Side-chain substitutions in a minibinder designed against a peptidylprolyl isomerase

The target is a eukaryotic peptidylprolyl isomerase, an enzyme that interconverts the cis and trans forms of peptide bonds preceding proline. The site is an aromatic pocket bordered by strands and loops, with charged residues at its rim.

Target sequence: MLSSLRSSRALQSTLVQCFKSRAASQQAAMGVTVETINGQNGDQATYPKKGQTVSVHYTGTLTDGTKFDSSRDRGKPFQFKIGAGEVIKGWDEGVAQMSLGQRATLTCSPDYAYGKKGHPGVIPPNSTLKFDVELLGMK

Starting binder, 81 residues: MSSREELRAMLAFLEEGQRRGPSARLAPLTNNIIRQIRRLLAEPEISPADVERLRRNFIALAEEYVEERPEFREALRRVLQ

Here is the predicted structure of the unmutated complex.
């Protein structure tokens, strides 16, 4: 009888994790989704504002895992003005949802990345792209 | 133009593009193509077929540069002859 009540608590924890996993899966097909890596949630308080210059590290991969670029391999953070159309739409919208210090996977649909044309020898046509992004700062 | 000279010309074009600050949208693509060029330049012998494939990929990217910054058109013409 006491073990039954403990099972109820374990069931609640399982349902919460299922809900989170399902929600993340349902978001992947439309635009950009942001999924925190290894609980690296950042400060959950400081978010980029349109027009700020953000500093990130990123690793970009195709859905088959092929890496096409990484700022981490260069050892130098990448900077861009957020919300200004300087980067693909998935980054403008995805990084805006990240708090300072967060590390997340951005899954960008083709329309939010390089579209149906892609770029020969780098990004195939109609590619969904994944970016392991770490938000290092904003100013 | 020899294969090595052509590869160096393409590299110079992209490095100048980075130095002048093209849109950050092109930066991941530019970095990737630069690595491809440098990989071929590091080989003791360079296959003409590899240069041809890389040239096509380079042209696709360079046209994006010209579309954003028309002053790059003459530089591109010089690379391609």
């Amino acid at each position: 009888m006491l073990s039954s009540l403990r099972s109820s608590r374990a069931l609640q924890s399982t349902l919460v994790q299922c809900f989170k996993s399902r929600a993340a899966s349902q978001q992947a097909a439309m635009g950009v989704t942001v999924e925190t890596i290894n609980g690296q949630n950042g400060d959950q308080a400081t978010y980029p504002k349109k027009g700020q210059t953000v500093s990130v590290h990123y690793t970009g991969t195709l859905t088959d895992g092929t890496k096409f670029d990484s700022s981490r391999d260069r050892g130098k953070p990448f900077q861009f003005k957020i919300g200004a159309g300087e980067v693909i739409k998935g980054w403008d919208e995805g990084v805006a949802q990240m708090s300072l210090g967060q590390r997340a996977t951005l899954t960008c649909s083709p329309d939010y990345a390089y579209g149906k044309k892609g770029h020969p020898g780098v990004i195939p046509p109609n590619s969904t792209l994944k970016f392991d992004v770490e938000l290092l700062g904003m100013k | 133009m020899s294969s090595r000279e052509e590869l160096r010309a393409m590299l110079a074009f992209l490095e100048e593009g980075q130095r002048r600050g093209p849109s950050a949208r092109l930066a991941p693509l530019t970095n990737n193509i630069i690595r491809q060029i440098r990989r071929l330049l590091a080989e003791p012998e360079i296959s003409p077929a590899d240069v041809e494939r890389l040239r096509r990929n380079f042209i696709a990217l360079a046209e994006e540069y010209v579309e954003e910054r028309p002053e790059f058109r003459e530089a591109l013409r010089r690379v391609l002859q």

Target residues are always identified as such; all others are the binder's. Initially, binder helix 2 lies across target F68, D69 and F78 and the loops carrying target E86 and Y114 to V122, while helix 3 meets target H119 and P120. All structures and outcomes here are computational predictions, and none is an experimental measurement. Each step modifies the working design, the best so far, and is compared with it.

1. R35->L gives a large predicted loss. R35 forms a salt bridge with target D69 and a hydrogen bond to the target F68 backbone, despite the nearby positive charge of target R74. Leucine can supply neither, which may explain why the variant cannot be placed reliably. R35 stays.

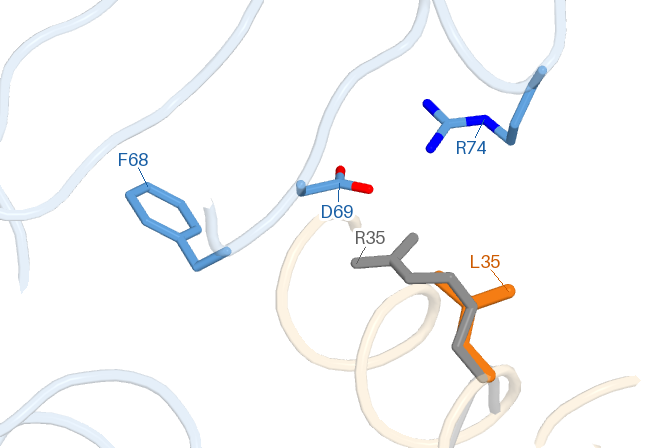
R35->L overlaid on the earlier pose, with the old side chain gray, the new one orange, and target F68, D69 and R74 blue. These views use one predicted model apiece and draw its polar contacts as dashes; a bond that most other predictions lack is treated as absent in the text.

2. L29->V with N32->S yields a predicted gain. Valine keeps leucine's contacts with target Y114, H119 and V122. Serine still touches target V122 but gives up asparagine's hydrogen bond to the target F68 backbone. Smaller side chains may seat the helix more comfortably, although neither can be credited alone. Both enter the working design.

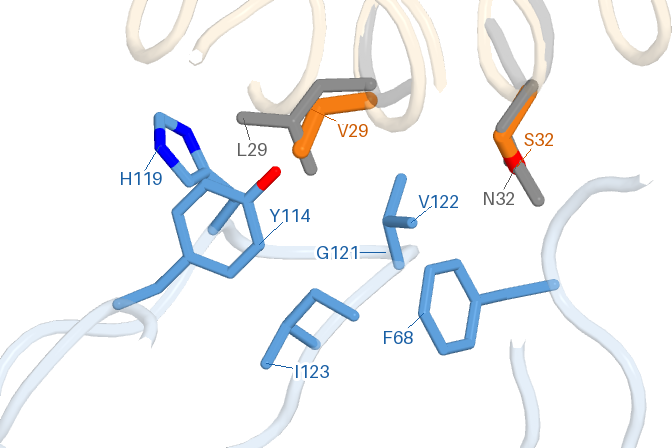
L29->V and N32->S among target F68, Y114, H119 and V122.

3. Combining R25->I and N31->Y produces a large predicted loss. R25 lies against target V87 and I88, its backbone hydrogen-bonded to target E86 and Y114, while N31 bonds to target D69. The variant adopts a different pose in which neither replacement holds a lasting contact, and it is discarded.

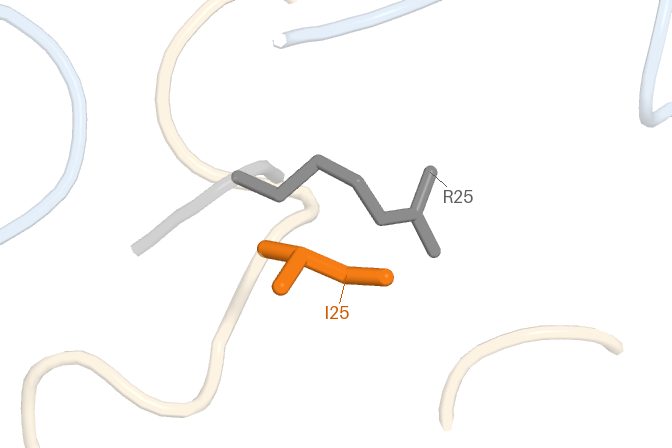
R25->I with the old binder overlaid on the new pose and no target residue near enough to draw.

4. A large predicted loss follows R25->V with S32->I. The arrangement that sets R25 against target V87 and S32 against target V122 gives way to an uncertain placement. Valine may be too short at 25, or isoleucine too bulky at 32. Neither is kept.

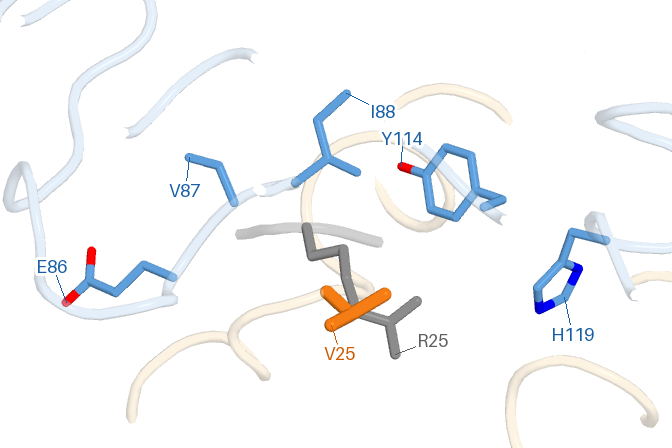
R25->V beside target E86, V87, I88 and Y114.

5. P28->H with R35->N results in a large predicted loss. Proline rests on target Y58 and D69; histidine reaches further, to target F68, I88, W91 and F131, and hydrogen-bonds to target D69. However, N35 replaces none of arginine's interactions, and R25 leaves target I88. The deeper reach apparently does not compensate, and the pair is dropped.

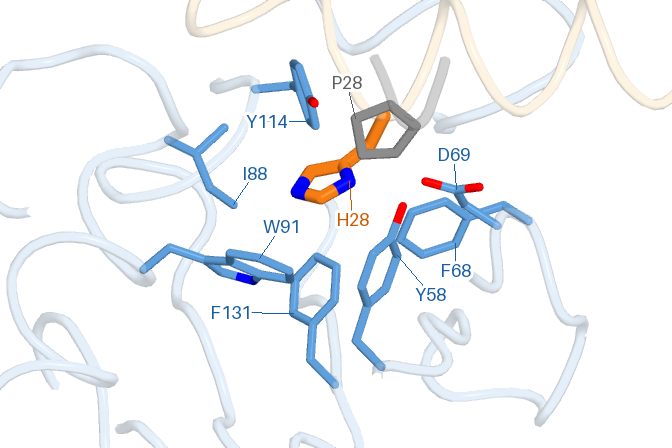
P28->H among target Y58, F68, D69, I88, W91 and F131.

6. P28->I alone brings a large predicted loss. Whereas proline sits against target Y58 and D69, the isoleucine variant has no dependable placement. A branched side chain may fit this pocket less well than the compact ring, which is retained.

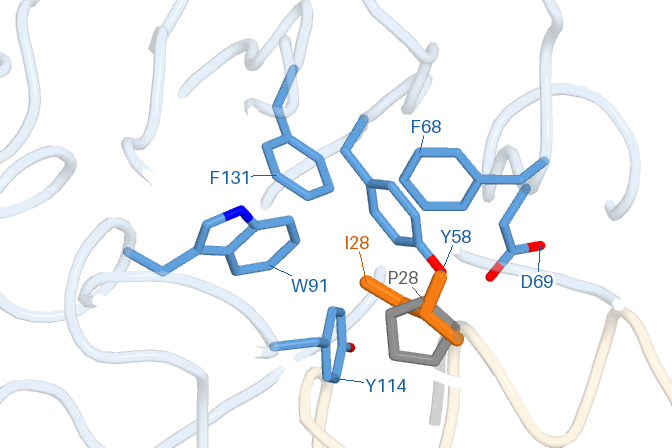
P28->I with target Y58, F68, D69 and W91.

7. For P28->F, the outcome is a large predicted loss. Phenylalanine keeps proline's partners and adds target F68, I88, W91 and F131, but the salt bridge between R35 and target D69 disappears. Filling the aromatic pocket may come at the expense of the geometry at its rim. P28 stays.

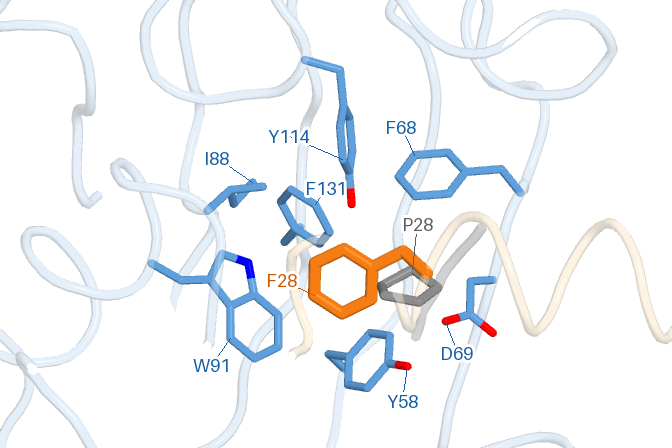
P28->F surrounded by target Y58, F68, D69, I88, W91 and F131.

8. L26->S with V29->Q leads to a large predicted loss. L26 only grazes target H119, whereas V29 nestles among target Y114, H119 and V122. The variant's position is unresolved, possibly because polar side chains suit this patch poorly. Both are rejected.

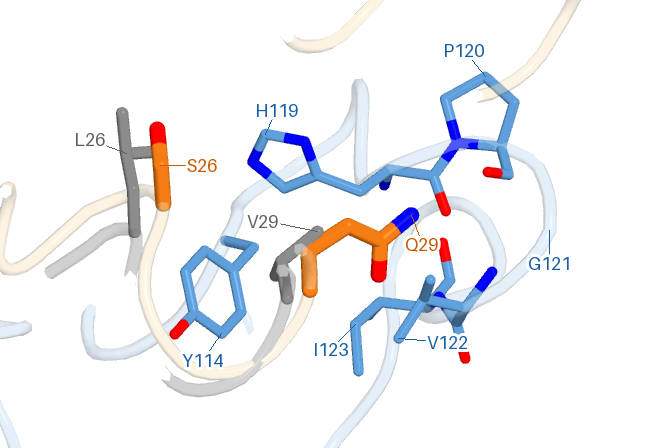
V29->Q and L26->S overlaid on the earlier pose, near target Y114, H119 and V122.

9. A27->Y leaves the prediction essentially unchanged. Tyrosine preserves alanine's contact with target F78 and also reaches target R74. There seems to be room for a ring here but little benefit from it, so the working design keeps alanine.

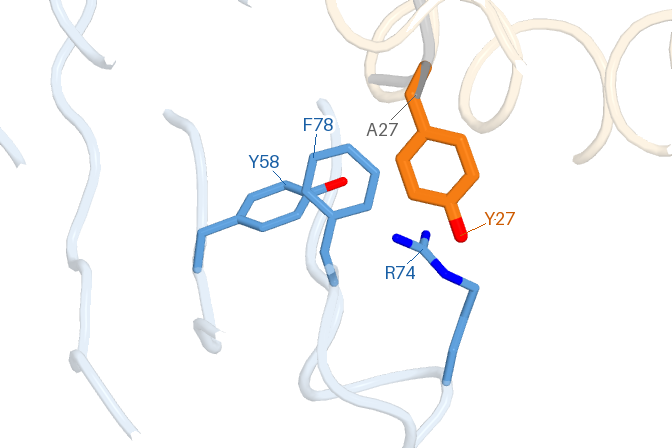
A27->Y next to target Y58, R74 and F78.

10. Pairing P28->F with S32->Y gives a large predicted loss. F28 again extends to target W91 and F131, and Y32 touches target F68 as well as V122. Meanwhile Q36 loses its hydrogen bond to the target G121 backbone, and L61 replaces E64 against target H119. P28->F is already unfavorable alone, so tyrosine's share is unclear. Neither is adopted.

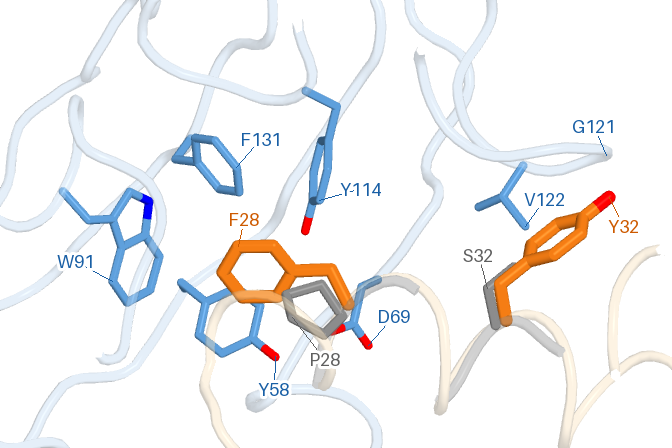
P28->F and S32->Y with target Y58, D69, W91, V122 and F131.

11. A24->R with E64->D produces a predicted gain. Arginine keeps alanine's contacts with target F78 and E86 and adds a hydrogen bond to the target Q79 backbone. Aspartate, like glutamate, touches and hydrogen-bonds to target H119. Arginine's longer reach is a plausible cause, but it is not tested separately. Both are carried forward.

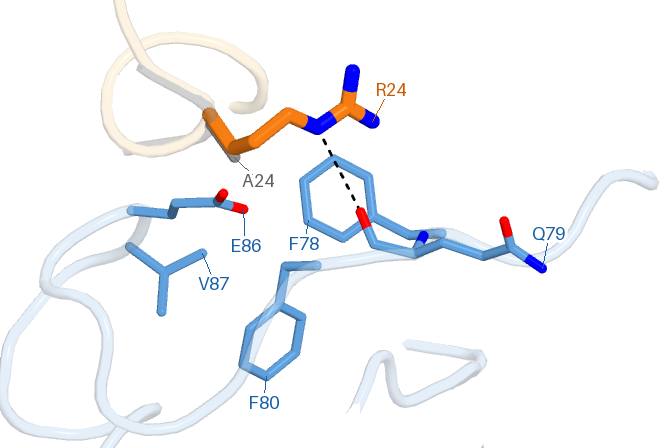
A24->R alongside target F78, Q79, F80 and E86.

12. A predicted gain follows A42->G. Neither residue at this helix 2 position makes a persistent contact with the target, and R24 loses its backbone-to-backbone hydrogen bond with target E86. The contacts do not explain the result. G42 joins the working design.

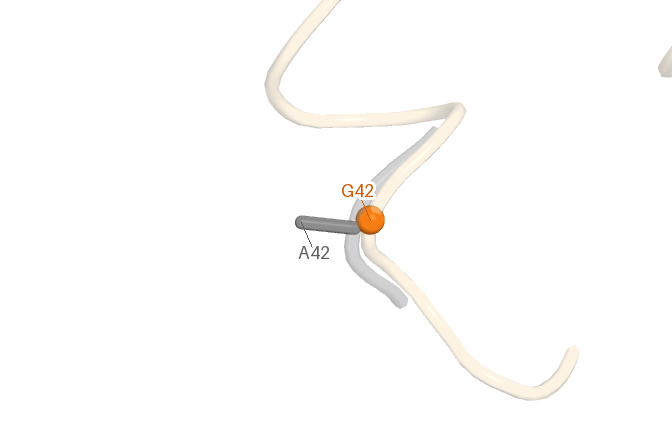
A42->G, with no target residue close enough to draw.

13. N57->W results in a predicted loss. On helix 3, asparagine touches target P120, and tryptophan extends this to target G121. R24 regains its backbone bond with target E86, R25 meets target I88, and D64 forms a salt bridge with target K117. These additions leave the loss unexplained. N57 stays.

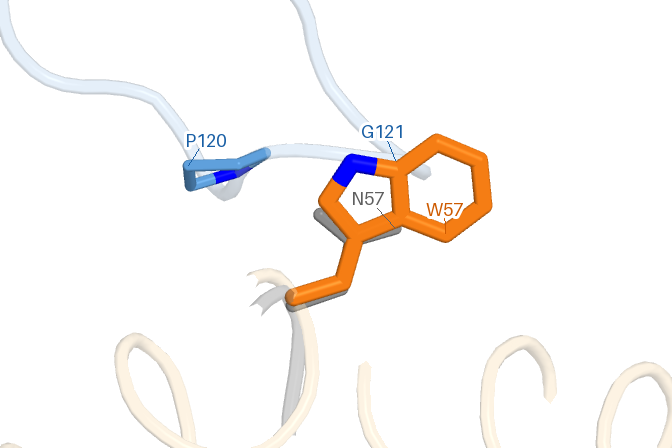
N57->W beside target P120 and G121.

14. R24->A with S32->Y brings a large predicted loss. Alanine recovers the backbone bond with target E86 but lacks arginine's contacts with target Q79 and F80. Tyrosine adds target F68, while P28 leaves target Y58. As in step 10, Q36 loses its bond to target G121, suggesting that bulk at 32 disturbs the next helical turn. The pair is discarded.

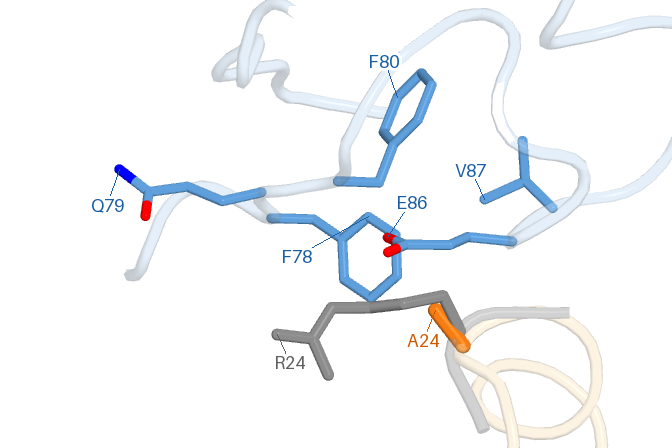
R24->A alongside target F78, Q79, F80 and E86.

15. For V29->I with N31->R, the outcome is a large predicted loss. Isoleucine adds target I123 to valine's partners. R31 replaces asparagine's hydrogen bond to target D69 with a salt bridge and bonds to target Y58, but lies near the like-charged target R74. R35 loses its own bridge, A27 leaves target F78, and P28 leaves target Y58. Crowded positive charges may contribute. Neither substitution is kept.

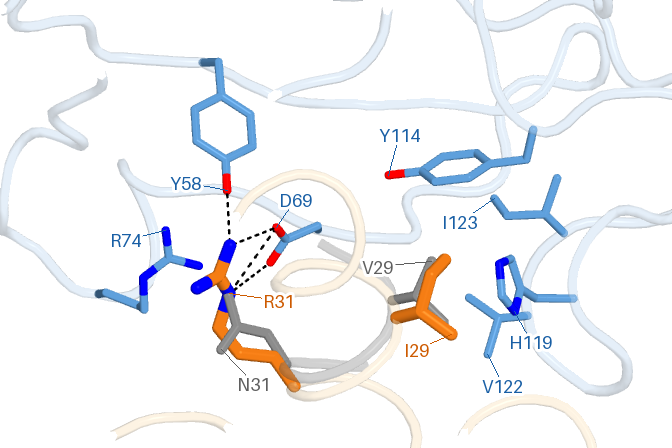
V29->I and N31->R among target Y58, D69, R74, Y114, V122 and I123.

16. R24->L with S32->L yields a large predicted loss. Leucine cannot reproduce arginine's hydrogen bond to target Q79, and at 32 it may crowd target V122. No reliable binding mode emerges, and the working design stands.

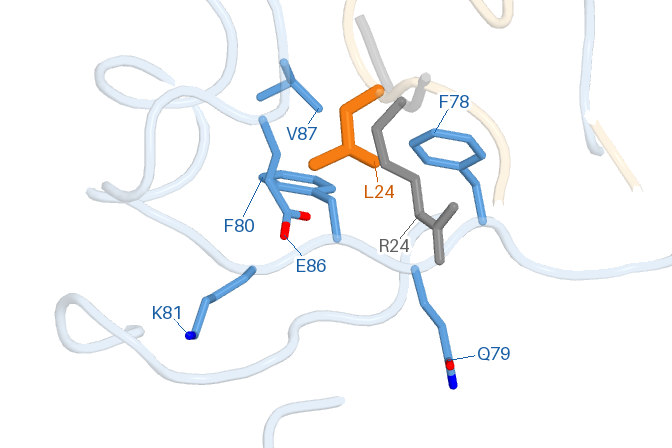
R24->L overlaid on the earlier pose, near target F78, Q79, F80 and E86.

17. Combining L26->G and A27->M leads to a large predicted loss. In the working design, L26 leans on target H119 and A27 on target F78; the variant's placement is uncertain. Glycine removes a contacting side chain and may loosen the helix, although methionine could also contribute. Both are dropped.

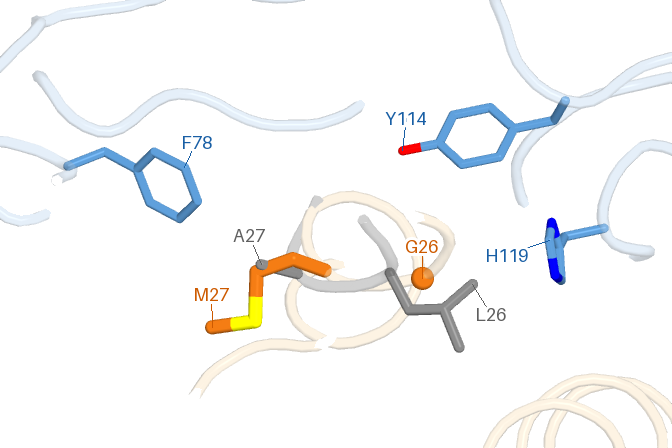
A27->M and L26->G overlaid on the earlier pose, with target F78, Y114 and H119.

18. V29->R gives a large predicted loss. Valine fits among target Y114, H119 and V122, where a long, charged side chain is probably hard to bury. The variant finds no convincing position on the target, and V29 stays.

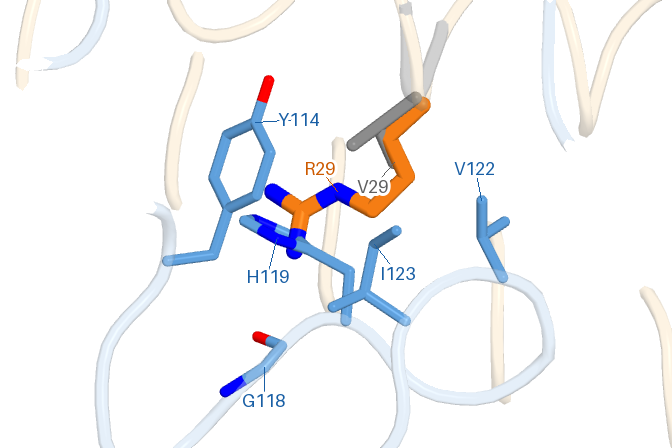
V29->R overlaid on the earlier pose, among target Y114, H119, V122 and I123.

The best design overall carries A24->R, L29->V, N32->S, A42->G and E64->D. It shows a large predicted gain over the start, and its interface is modelled with confidence.

Final sequence: MSSREELRAMLAFLEEGQRRGPSRRLAPVTNSIIRQIRRLLGEPEISPADVERLRRNFIALAEDYVEERPEFREALRRVLQ

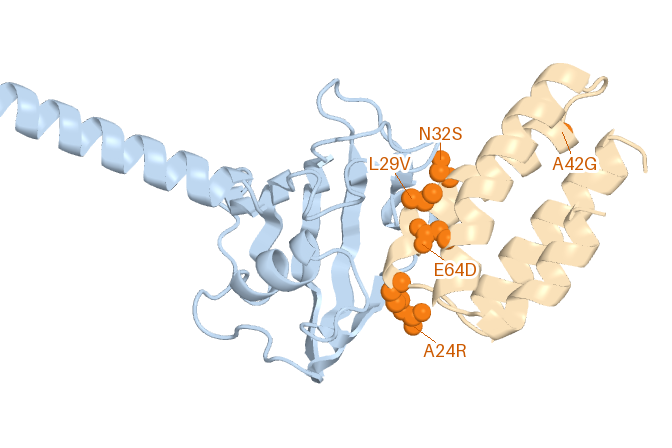
The final complex, with the target pale blue, the binder pale orange, and side chains that differ from the start as orange spheres.

The predictions favor a helix with compact side chains at the center of the site: proline at 28 against target Y58, F68 and D69, a small hydrophobic residue such as valine at 29 against target Y114, H119 and V122, and a small residue such as serine at 32. Around them, L26, A27 and I33 cover target H119, F78 and V122 respectively, with position 27 also tolerating tyrosine.

Polar anchors flank this center in the favored design. At one end, the long side chain of R24 lies along target F78 and F80, with a bond to the target Q79 backbone, and the R25 backbone bonds to target E86 and Y114. At the other, a neutral amide at 31 and arginine at 35 share target D69, while Q36 bonds to the target G121 backbone. Helix 3 supports the interface through N57 and A60 on target P120 and D64 on target H119. Glycine is favored at 42, for no reason evident from the contacts.

The predictions disfavor replacing P28 or R35 and putting a long polar or charged residue at 29 or, less severely, tryptophan at 57. Bulk at 31 or 32, branched residues at 25, and shorter side chains at 24 or 26 also accompany losses, though only in paired substitutions. Extra contacts alone are a poor guide on this target: reaching deeper into the pocket repeatedly coincides with broken polar interactions at the rim and a predicted loss.